# Editing a minibinder against a Xanthomonas fimbrial biogenesis chaperone

The target, a fimbrial biogenesis chaperone from Xanthomonas: AWLYNQAAQPWRADAKLYRWRQDGERELLEPATGITVSPAHFEIPSQGRQLLRVIRLGPSPTQAEESYRLVVTQHAIGNETELLRYSTPVFAQPSQASAQQPALQATLAGNGSDRTLRIYNPGVSHARLADLAYIDAGGTRRSIRNDLAGYVLPGQTRQWALPANLPAGSGRFVARINSDIETTLALEP

The starting minibinder, 85 residues long: MDRELVQRIIFDSSDDDDNLFDPGEVEYPLAVRLPDGTVRRYSVELEAPDDPDRAVRATIELPDNRFVLVVLRKNRVEVYRYRRR

Computed backbone of the complex, before any changes:
């Protein structure tokens, strides 16, 4: 990946790759093993650029995708109080991976005004959900989260709060999952 | 309106292997020293839009009619400072 500094001031930063895990709606970053990013420390002058390389040092995954986050953290050069931290997903596909879309399982939890939509990913690859919404029986679309709604990593569950006035009944939940095509989520009883 | 660009970082992936470099998050911590010497901390967390033509924005209002604007697009972030009069 290339980082371009198009500001007037130089940009000094660290880059580090973390193993990304999800645990009961918590996002966890742990030291990565067998994979790293280089260089780990750099400065980009105004109008300059820096190449970051994600380098595999150990074996690739065989069955399930491994998830990481590349975190770029700005260092102060002087007494700056305005520092940037950028975090982006990095996915290492397994050697035996299928290109098939994950078959997500959705459930409703909670009651009254505290309802949530829970989405479980039983697959071996991540699911990136966008434009998460509910379509009621009359065809009216009600947004839950516009644009990027979040990721559900292999074997994990994530939840979203539902609007308090969401109609009960025979509607359906939809999202774009790893694509620009909207899909109806399979709602569990 | 006179706004100063203080940061612009663009992530561009041109290499294809089994890595995906795609929508990111921005955390923009800001510390402001108030006249009484105390330090107030602000933090903006934004998730990048999926659509490359869209942007997500957050404005932090500071004392003395100063502002910080964070603009996040799919693979880039811009930070501005300005005053409103």
């Amino acid at each position: 990946a290339w980082l371009y500094n198009q500001a007037a001031q130089p940009w000094r930063a660290d880059a580090k790759l973390y193993r990304w895990r999800q645990d009961g709606e918590r996002e966890l970053l742990e030291p990565a093993t067998g994979i790293t990013v280089s260089p780990a420390h750099f400065e980009i002058p105004s109008q300059g650029r820096q190449l970051l390389r994600v380098i595999r040092l150990g074996p690739s995954p065989t069955q399930a995708e491994e998830s990481y986050r590349l975190v770029v953290t700005q260092h102060a050069i002087g007494n700056e109080t305005e520092l940037l931290r950028y975090s982006t997903p990095v996915f290492a596909q397994p050697s035996q991976a299928s290109a098939q879309q994950p078959a997500l399982q959705a459930t409703l939890a909670g009651n009254g005004s505290d309802r949530t939509l829970r989405i479980y990913n039983p697959g071996v690859s991540h699911a990136r959900l966008a434009d998460l919404a509910y379509i009621d029986a009359g065809g009216t679309r009600r947004s839950i989260r516009n644009d990027l709604a979040g990721y559900v990593l292999p074997g994990q569950t994530r939840q979203w709060a539902l609007p308090a006035n969401l109609p009960a009944g025979s509607g359906r939940f939809v999202a774009r999952i790893n694509s620009d095509i909207e899909t109806t989520l399979a709602l569990e009883p | 309106m006179d706004r100063e660009l203080v940061q612009r970082i663009i992530f561009d992936s041109s290499d294809d292997d089994d890595n995906l470099f795609d929508p990111g998050e921005v955390e923009y911590p800001l510390a402001v020293r108030l006249p009484d010497g105390t330090v107030r901390r602000y933090s903006v967390e934004l998730e990048a839009p999926d659509d490359p033509d869209r942007a997500v924005r957050a404005t932090i209002e500071l004392p003395d009619n100063r502002f910080v604007l964070v603009v996040l697009r799919k693979n880039r972030v811009e930070v501005y400072r300005y005053r409103r009069r």

The binder's first strand pairs with target residues Trp2 to Gln6, and its second runs along target Thr81 to Ser87. The loop between them reaches nonpolar target side chains, including Leu70 and Phe91, while the third strand and its following loop lie near target Arg128 and Leu148. All structures here, and every gain, loss or lack of change, are computed rather than measured.

Each mutant is built on and compared with the current lead, initially the starting design.

## The paired strands and their neighbouring loops

R8V with F11Y is expected to reduce affinity sharply. In the lead, binder Arg8 pairs with and lies against target Gln6, while binder Phe11 sits against target Leu3 and Tyr86. The mutant cannot be placed reliably, so there are no new contacts to interpret. A hydroxyl may be unwelcome in that nonpolar spot, but either edit could be responsible.

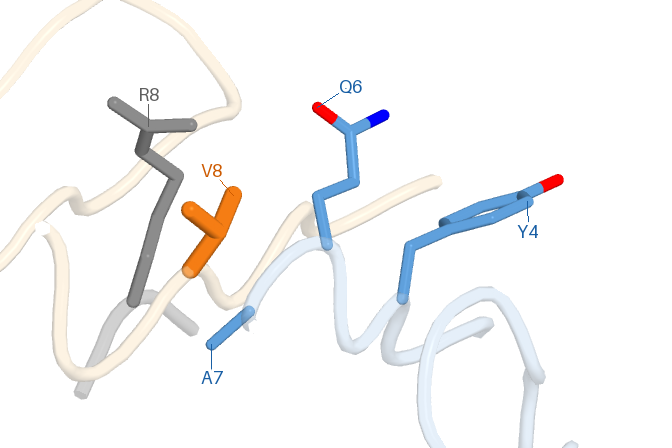
R8V near target Tyr4, Gln6 and Ala7, with the old side chain gray, the new one orange and target residues blue. Throughout, dashed lines are the polar contacts of just the one model drawn; the description keeps to bonds found in a majority of the models.

Combining L46I, D50A and V77S is expected to reduce affinity. Binder position 50 loses its salt bridges to target Arg128 and Arg176, and binder Ser77 gives up valine's contact with target Leu84. Either loss could matter. Binder position 46 has no stable contact before or after.

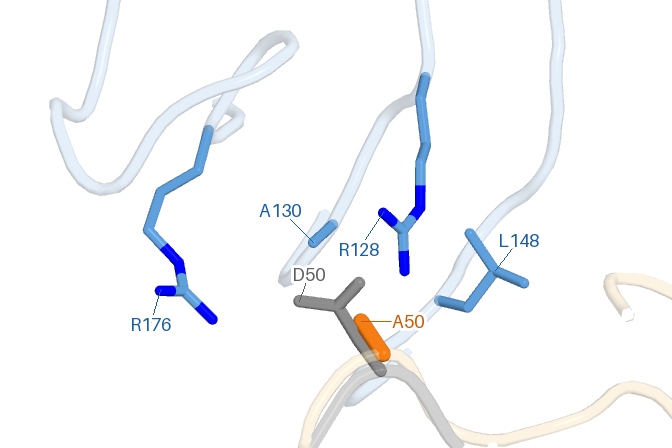
D50A with target Arg128, Ala130, Leu148 and Arg176.

D22N plus E25I is expected to leave affinity about unchanged, and neither is kept. Binder Asn22 adds a hydrogen bond to the backbone of target Pro89 and leans against target Phe91. Binder Ile25 keeps its backbone pairing with target Ser87 but loses the salt bridge to target Arg69. Gain and loss may cancel.

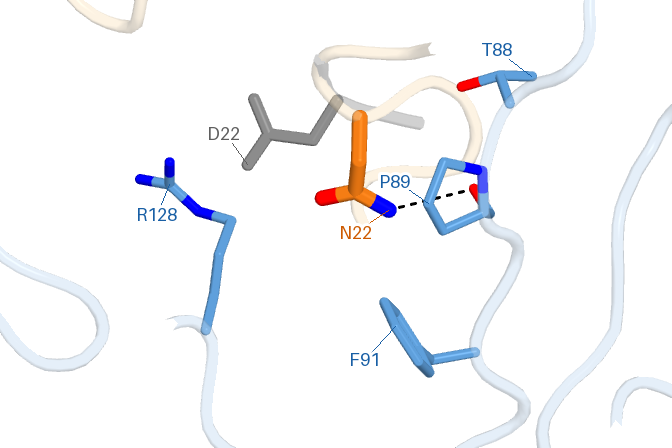
D22N with target Thr88, Pro89, Phe91 and Arg128.

Little change in affinity is expected from A31E with R54Y, so the lead stands. Binder position 31 trades backbone hydrogen bonds to target Thr81 for a salt bridge to target Arg85, while binder position 54 loses its salt bridge to target Asp147. This looks like a roughly even exchange.

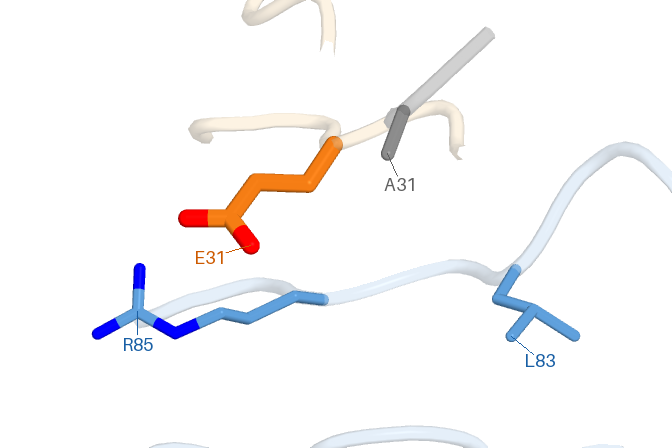
A31E with target Leu83 and Arg85, the old binder laid onto the new pose.

The L5F and V6A mutant is expected to have reduced affinity. Both original binder residues only graze the target around Ala7. Afterwards, binder Phe5 has no stable contact and Ala6 remains peripheral. These contacts explain little, though elsewhere binder Arg81 loses its salt bridge to target Glu82.

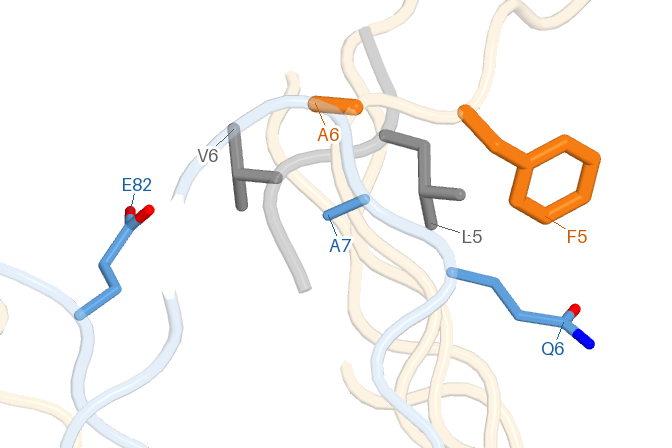
V6A and L5F with target Gln6, Ala7 and Glu82.

For F11Q with D12Q, a large reduction in affinity is expected, and no dependable bound arrangement emerges. In the lead, binder Asp12 pairs with the backbone of target Trp2, next to binder Phe11's contacts with target Leu3 and Tyr86. Both mutants replacing Phe11 fare very poorly, suggesting that its ring anchors the strand, although neither changes it alone.

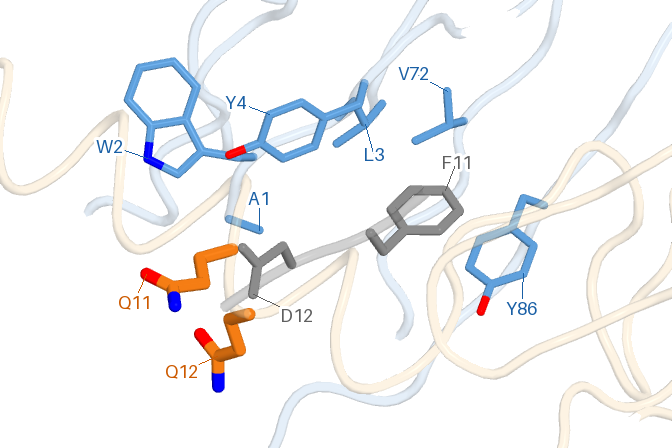
D12Q and F11Q with target Trp2, Leu3, Tyr4 and Tyr86, the mutant laid onto the earlier design's pose.

Together, S13L, Y28I and D50S are expected to enhance affinity, and this mutant becomes the current lead. Binder Tyr28 lies along target Glu82, Leu83 and Leu84, whereas Ile28 meets target Tyr86. That suggests the second strand settles differently, perhaps helped by isoleucine's preference for strands. Binder Ser50 replaces its salt bridges with a hydrogen bond to target Asp180, and binder position 13 still only brushes target Ala1. No single edit can be credited.

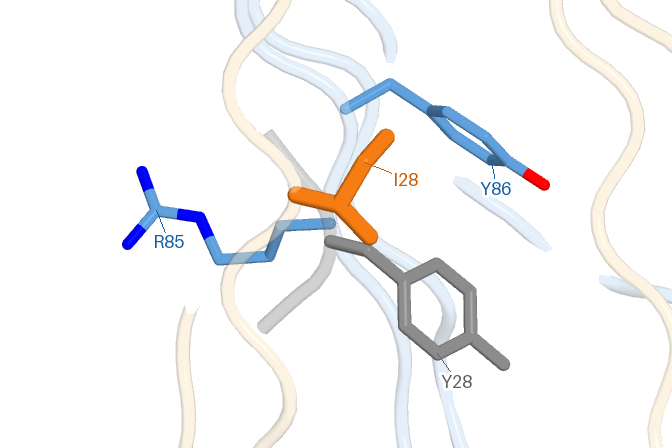
Y28I with target Arg85 and Tyr86, the old binder laid onto the new pose.

R8A with I9N is expected to reduce affinity. Binder Ala8 retains backbone pairing with target Gln6 but loses arginine's additional contacts there. Binder Asn9 still meets target Trp11, without isoleucine's contact with target Asn5. Backbone pairing apparently benefits from side chains that cover the neighbouring strand.

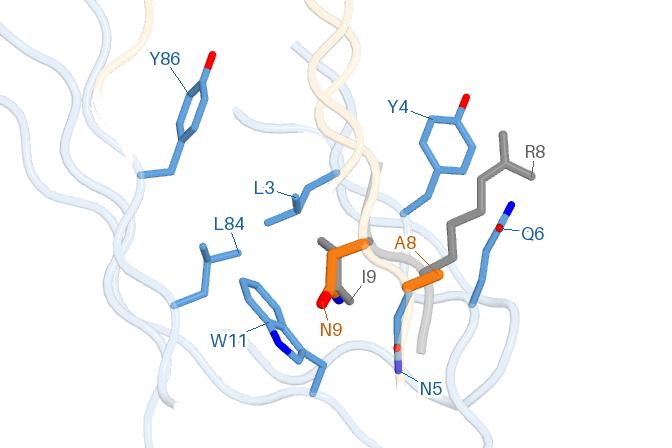
R8A and I9N with target Asn5, Gln6, Trp11 and their neighbours.

## The connecting loop and the strands beside it

Introducing L20Y and E47Q is expected to reduce affinity. Binder Tyr20 keeps its backbone pairing with target Phe91, but its ring lies against target Phe91 and His126, leaving leucine's partner, target Val54. Binder Glu47, which in this lead forms salt bridges with target Arg128 and Arg176, becomes a glutamine resting on target Leu148. Either exchange may be unfavourable.

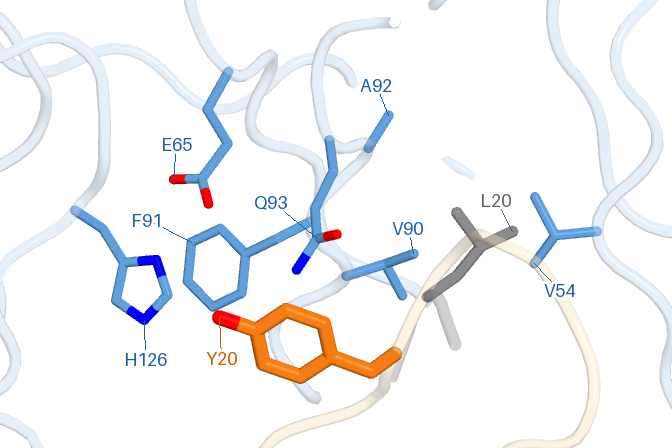
L20Y with target Val54, Val90, Phe91 and His126.

With D15N and F21I, affinity is expected to be enhanced, and both edits join the lead. Binder Asn15 settles against target Trp2, which aspartate only skims. Binder Ile21 keeps target Val54 and Val90 from phenylalanine's wider set of partners. The gain could reflect the closer contact with the tryptophan, an easier fit for a compact hydrophobe, or both.

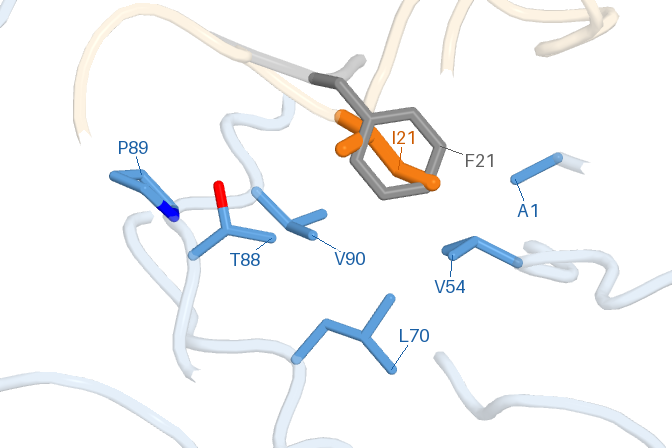
F21I with target Ala1, Val54, Leu70, Thr88 and Val90.

The combination of I10L, V32H and R81N is expected to reduce affinity. Binder Leu10 preserves isoleucine's contacts with target Tyr4, and binder His32 adds hydrogen bonds to target Thr81 and Glu82. Binder Asn81, however, loses arginine's salt bridge to that glutamate. The new hydrogen bonds may not repay the missing charge pair.

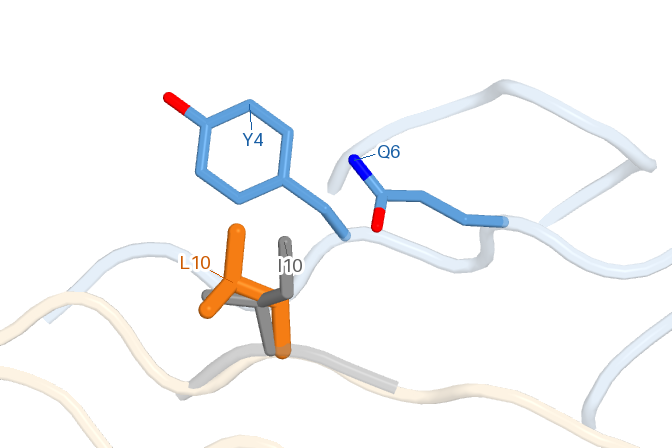
I10L with target Tyr4 and Gln6.

Reduced affinity is expected for L20M with L30F. Binder Met20 keeps target Val54 and also reaches target Val90 and Ala92. Binder Phe30 stays on target Leu84 but loses leucine's contact with target Glu82. The bulkier ring may fit less well, though the contacts give no clear explanation.

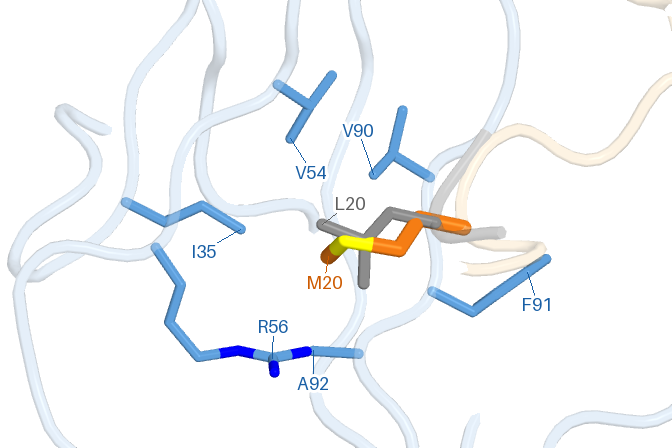
L20M with target Ile35, Val54, Val90, Phe91 and Ala92.

## Around target Arg128 and Leu148

N15D with E47S is expected to reduce affinity greatly. Restoring aspartate at binder position 15 removes the contact with target Trp2. Binder Ser47 touches target Asp147 and hydrogen bonds to the backbone of target Leu148, but the salt bridges to target Arg128 and Arg176 are gone. Serine offers little nonpolar surface in return, so separate parts of the interface may weaken at once.

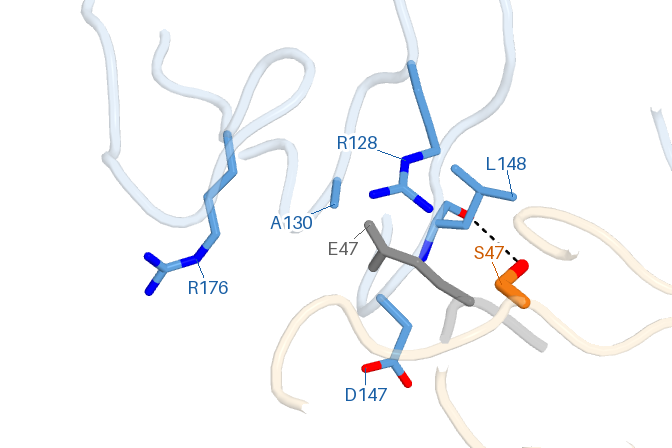
E47S with target Arg128, Ala130, Asp147, Leu148 and Arg176.

A mutant carrying I9L, G24D and E25L is expected to have reduced affinity. Binder Leu9 keeps target Trp11 and swaps target Asn5 for Leu3, while binder Asp24 gains a hydrogen bond to target His126. In the lead, binder Glu25 forms a salt bridge with target Arg69 and rests against target Pro89, Leu148 and Tyr151. Leu25 only grazes the proline, and binder Asp22 loses backbone bonds to target Thr88 and Pro89. Since the earlier mutant containing E25I is neutral, a disturbed loop seems a likelier cause than the lost charge alone.

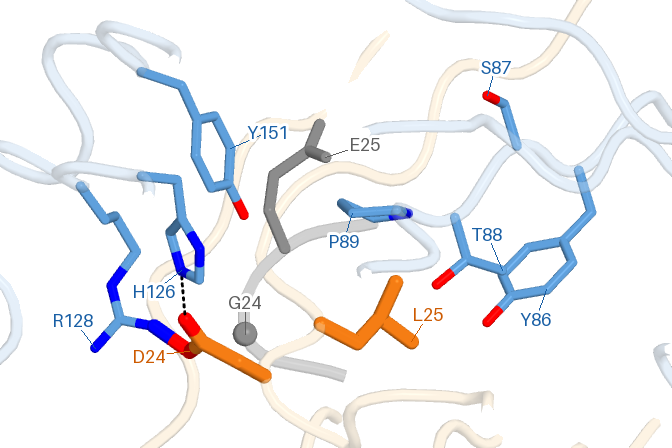
E25L and G24D with target Thr88, Pro89, His126, Arg128 and Tyr151.

P29S with E47I is expected to enhance affinity, and both are carried forward. Binder Ser29 keeps its backbone pairing with target Arg85 without proline's side-chain contact, and binder Glu27 gains a salt bridge to that arginine. Binder Ile47 gives up glutamate's salt bridges but nestles against target Arg128, Ala130 and Leu148. Its branched hydrocarbon may compensate in a way glutamine and serine cannot, although removing proline from a strand could also help.

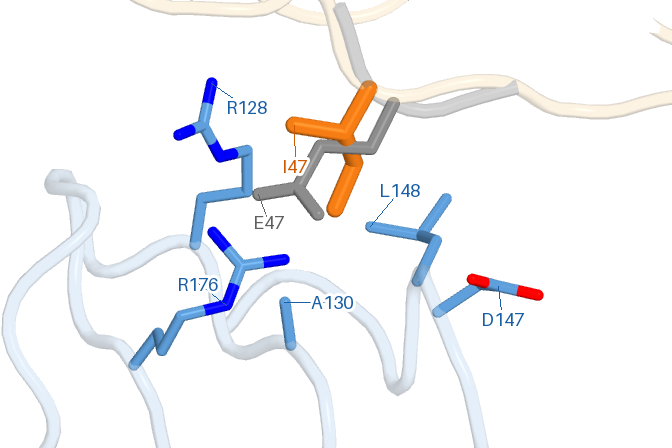
E47I with target Arg128, Ala130, Asp147, Leu148 and Arg176.

## The patches at target Val54 and Glu82

Pairing L20S with L30D is expected to reduce affinity. Binder Ser20 holds the backbone bond to target Phe91 but no longer reaches target Val54. Binder Asp30 gains a hydrogen bond to the backbone of target Leu83, yet leaves target Leu84 and brings a negative charge close to target Glu82. Lost hydrophobic contact and repulsion are both plausible costs.

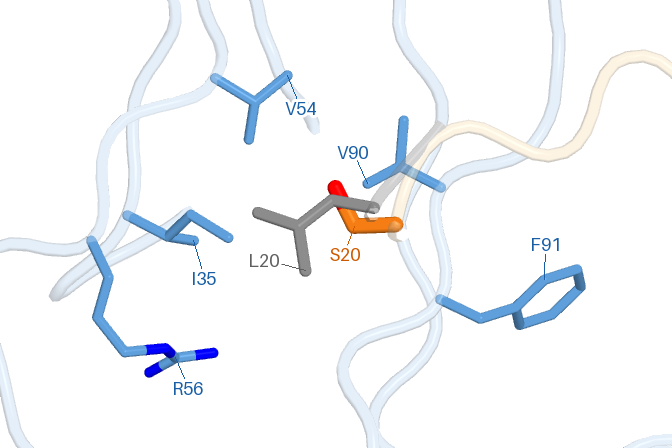
L20S with target Ile35, Val54, Arg56, Val90 and Phe91.

For L20M with R66K, affinity is expected to stay about the same, so the lead is retained. Binder Met20 keeps target Val54 and spreads onto target Ile35, Phe91 and Ala92. Binder Lys66 preserves the salt bridge to target Glu82 but loses the hydrogen bond to target Thr81. Methionine seems tolerable here, which points tentatively to L30F as the cost in the earlier mutant containing L20M.

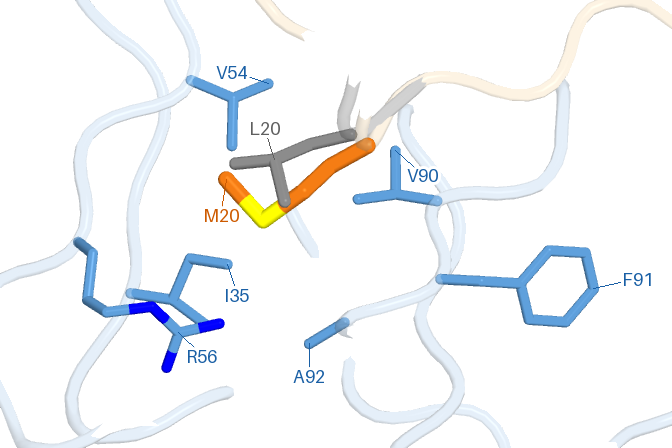
L20M with target Ile35, Val54, Phe91 and Ala92.

## What the whole interface asks for

The best design carries S13L, D15N, F21I, Y28I, P29S, E47I and D50S. Together they are expected to enhance affinity greatly over the start, and the interface is modelled with confidence.

Its sequence: MDRELVQRIIFDLSNDDDNLIDPGEVEISLAVRLPDGTVRRYSVELIAPSDPDRAVRATIELPDNRFVLVVLRKNRVEVYRYRRR

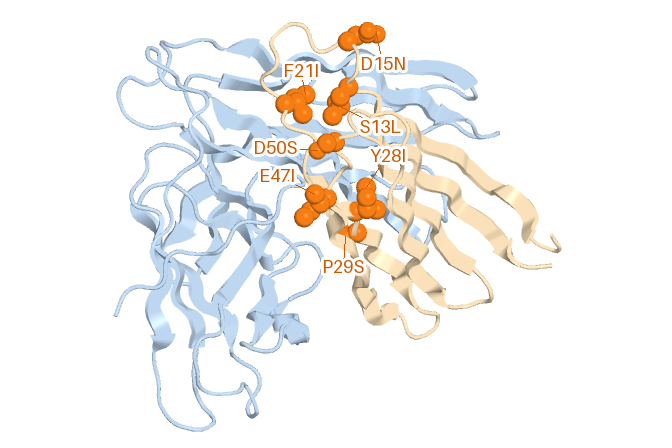
The final complex, with the target pale blue, the binder pale orange and side chains that differ from the start as orange spheres.

The predictions favor a binder that pairs its backbone with both target strands and covers the adjacent nonpolar surface. Because every mutant combines edits, the preferences at single positions remain inferences.

On the binder's first strand, they favor Phe11 against target Leu3, Val72, Leu84 and Tyr86, supported by a long side chain at position 8 and isoleucine at 9. In the loop, aliphatic residues at binder positions 20 and 21 suit target Val54, and asparagine fares better than aspartate at binder position 15. Binder Ile28 and Val77 cover target Tyr86, binder Leu30 meets target Leu84, and a branched hydrophobe at binder position 47 suits target Ala130 and Leu148. The favored design also keeps binder Glu25 and Glu27 opposite target Arg69 and Arg85, with positive charges at binder positions 66 and 81 beside target Glu82.

The predictions argue against adding polarity at binder positions 9 and 11, placing serine at 20, 47 or 77, and putting aromatic rings at 20 or 30. They also disfavor an acid beside target Glu82 and changes that break the loop's backbone bonds to target Thr88 and Pro89.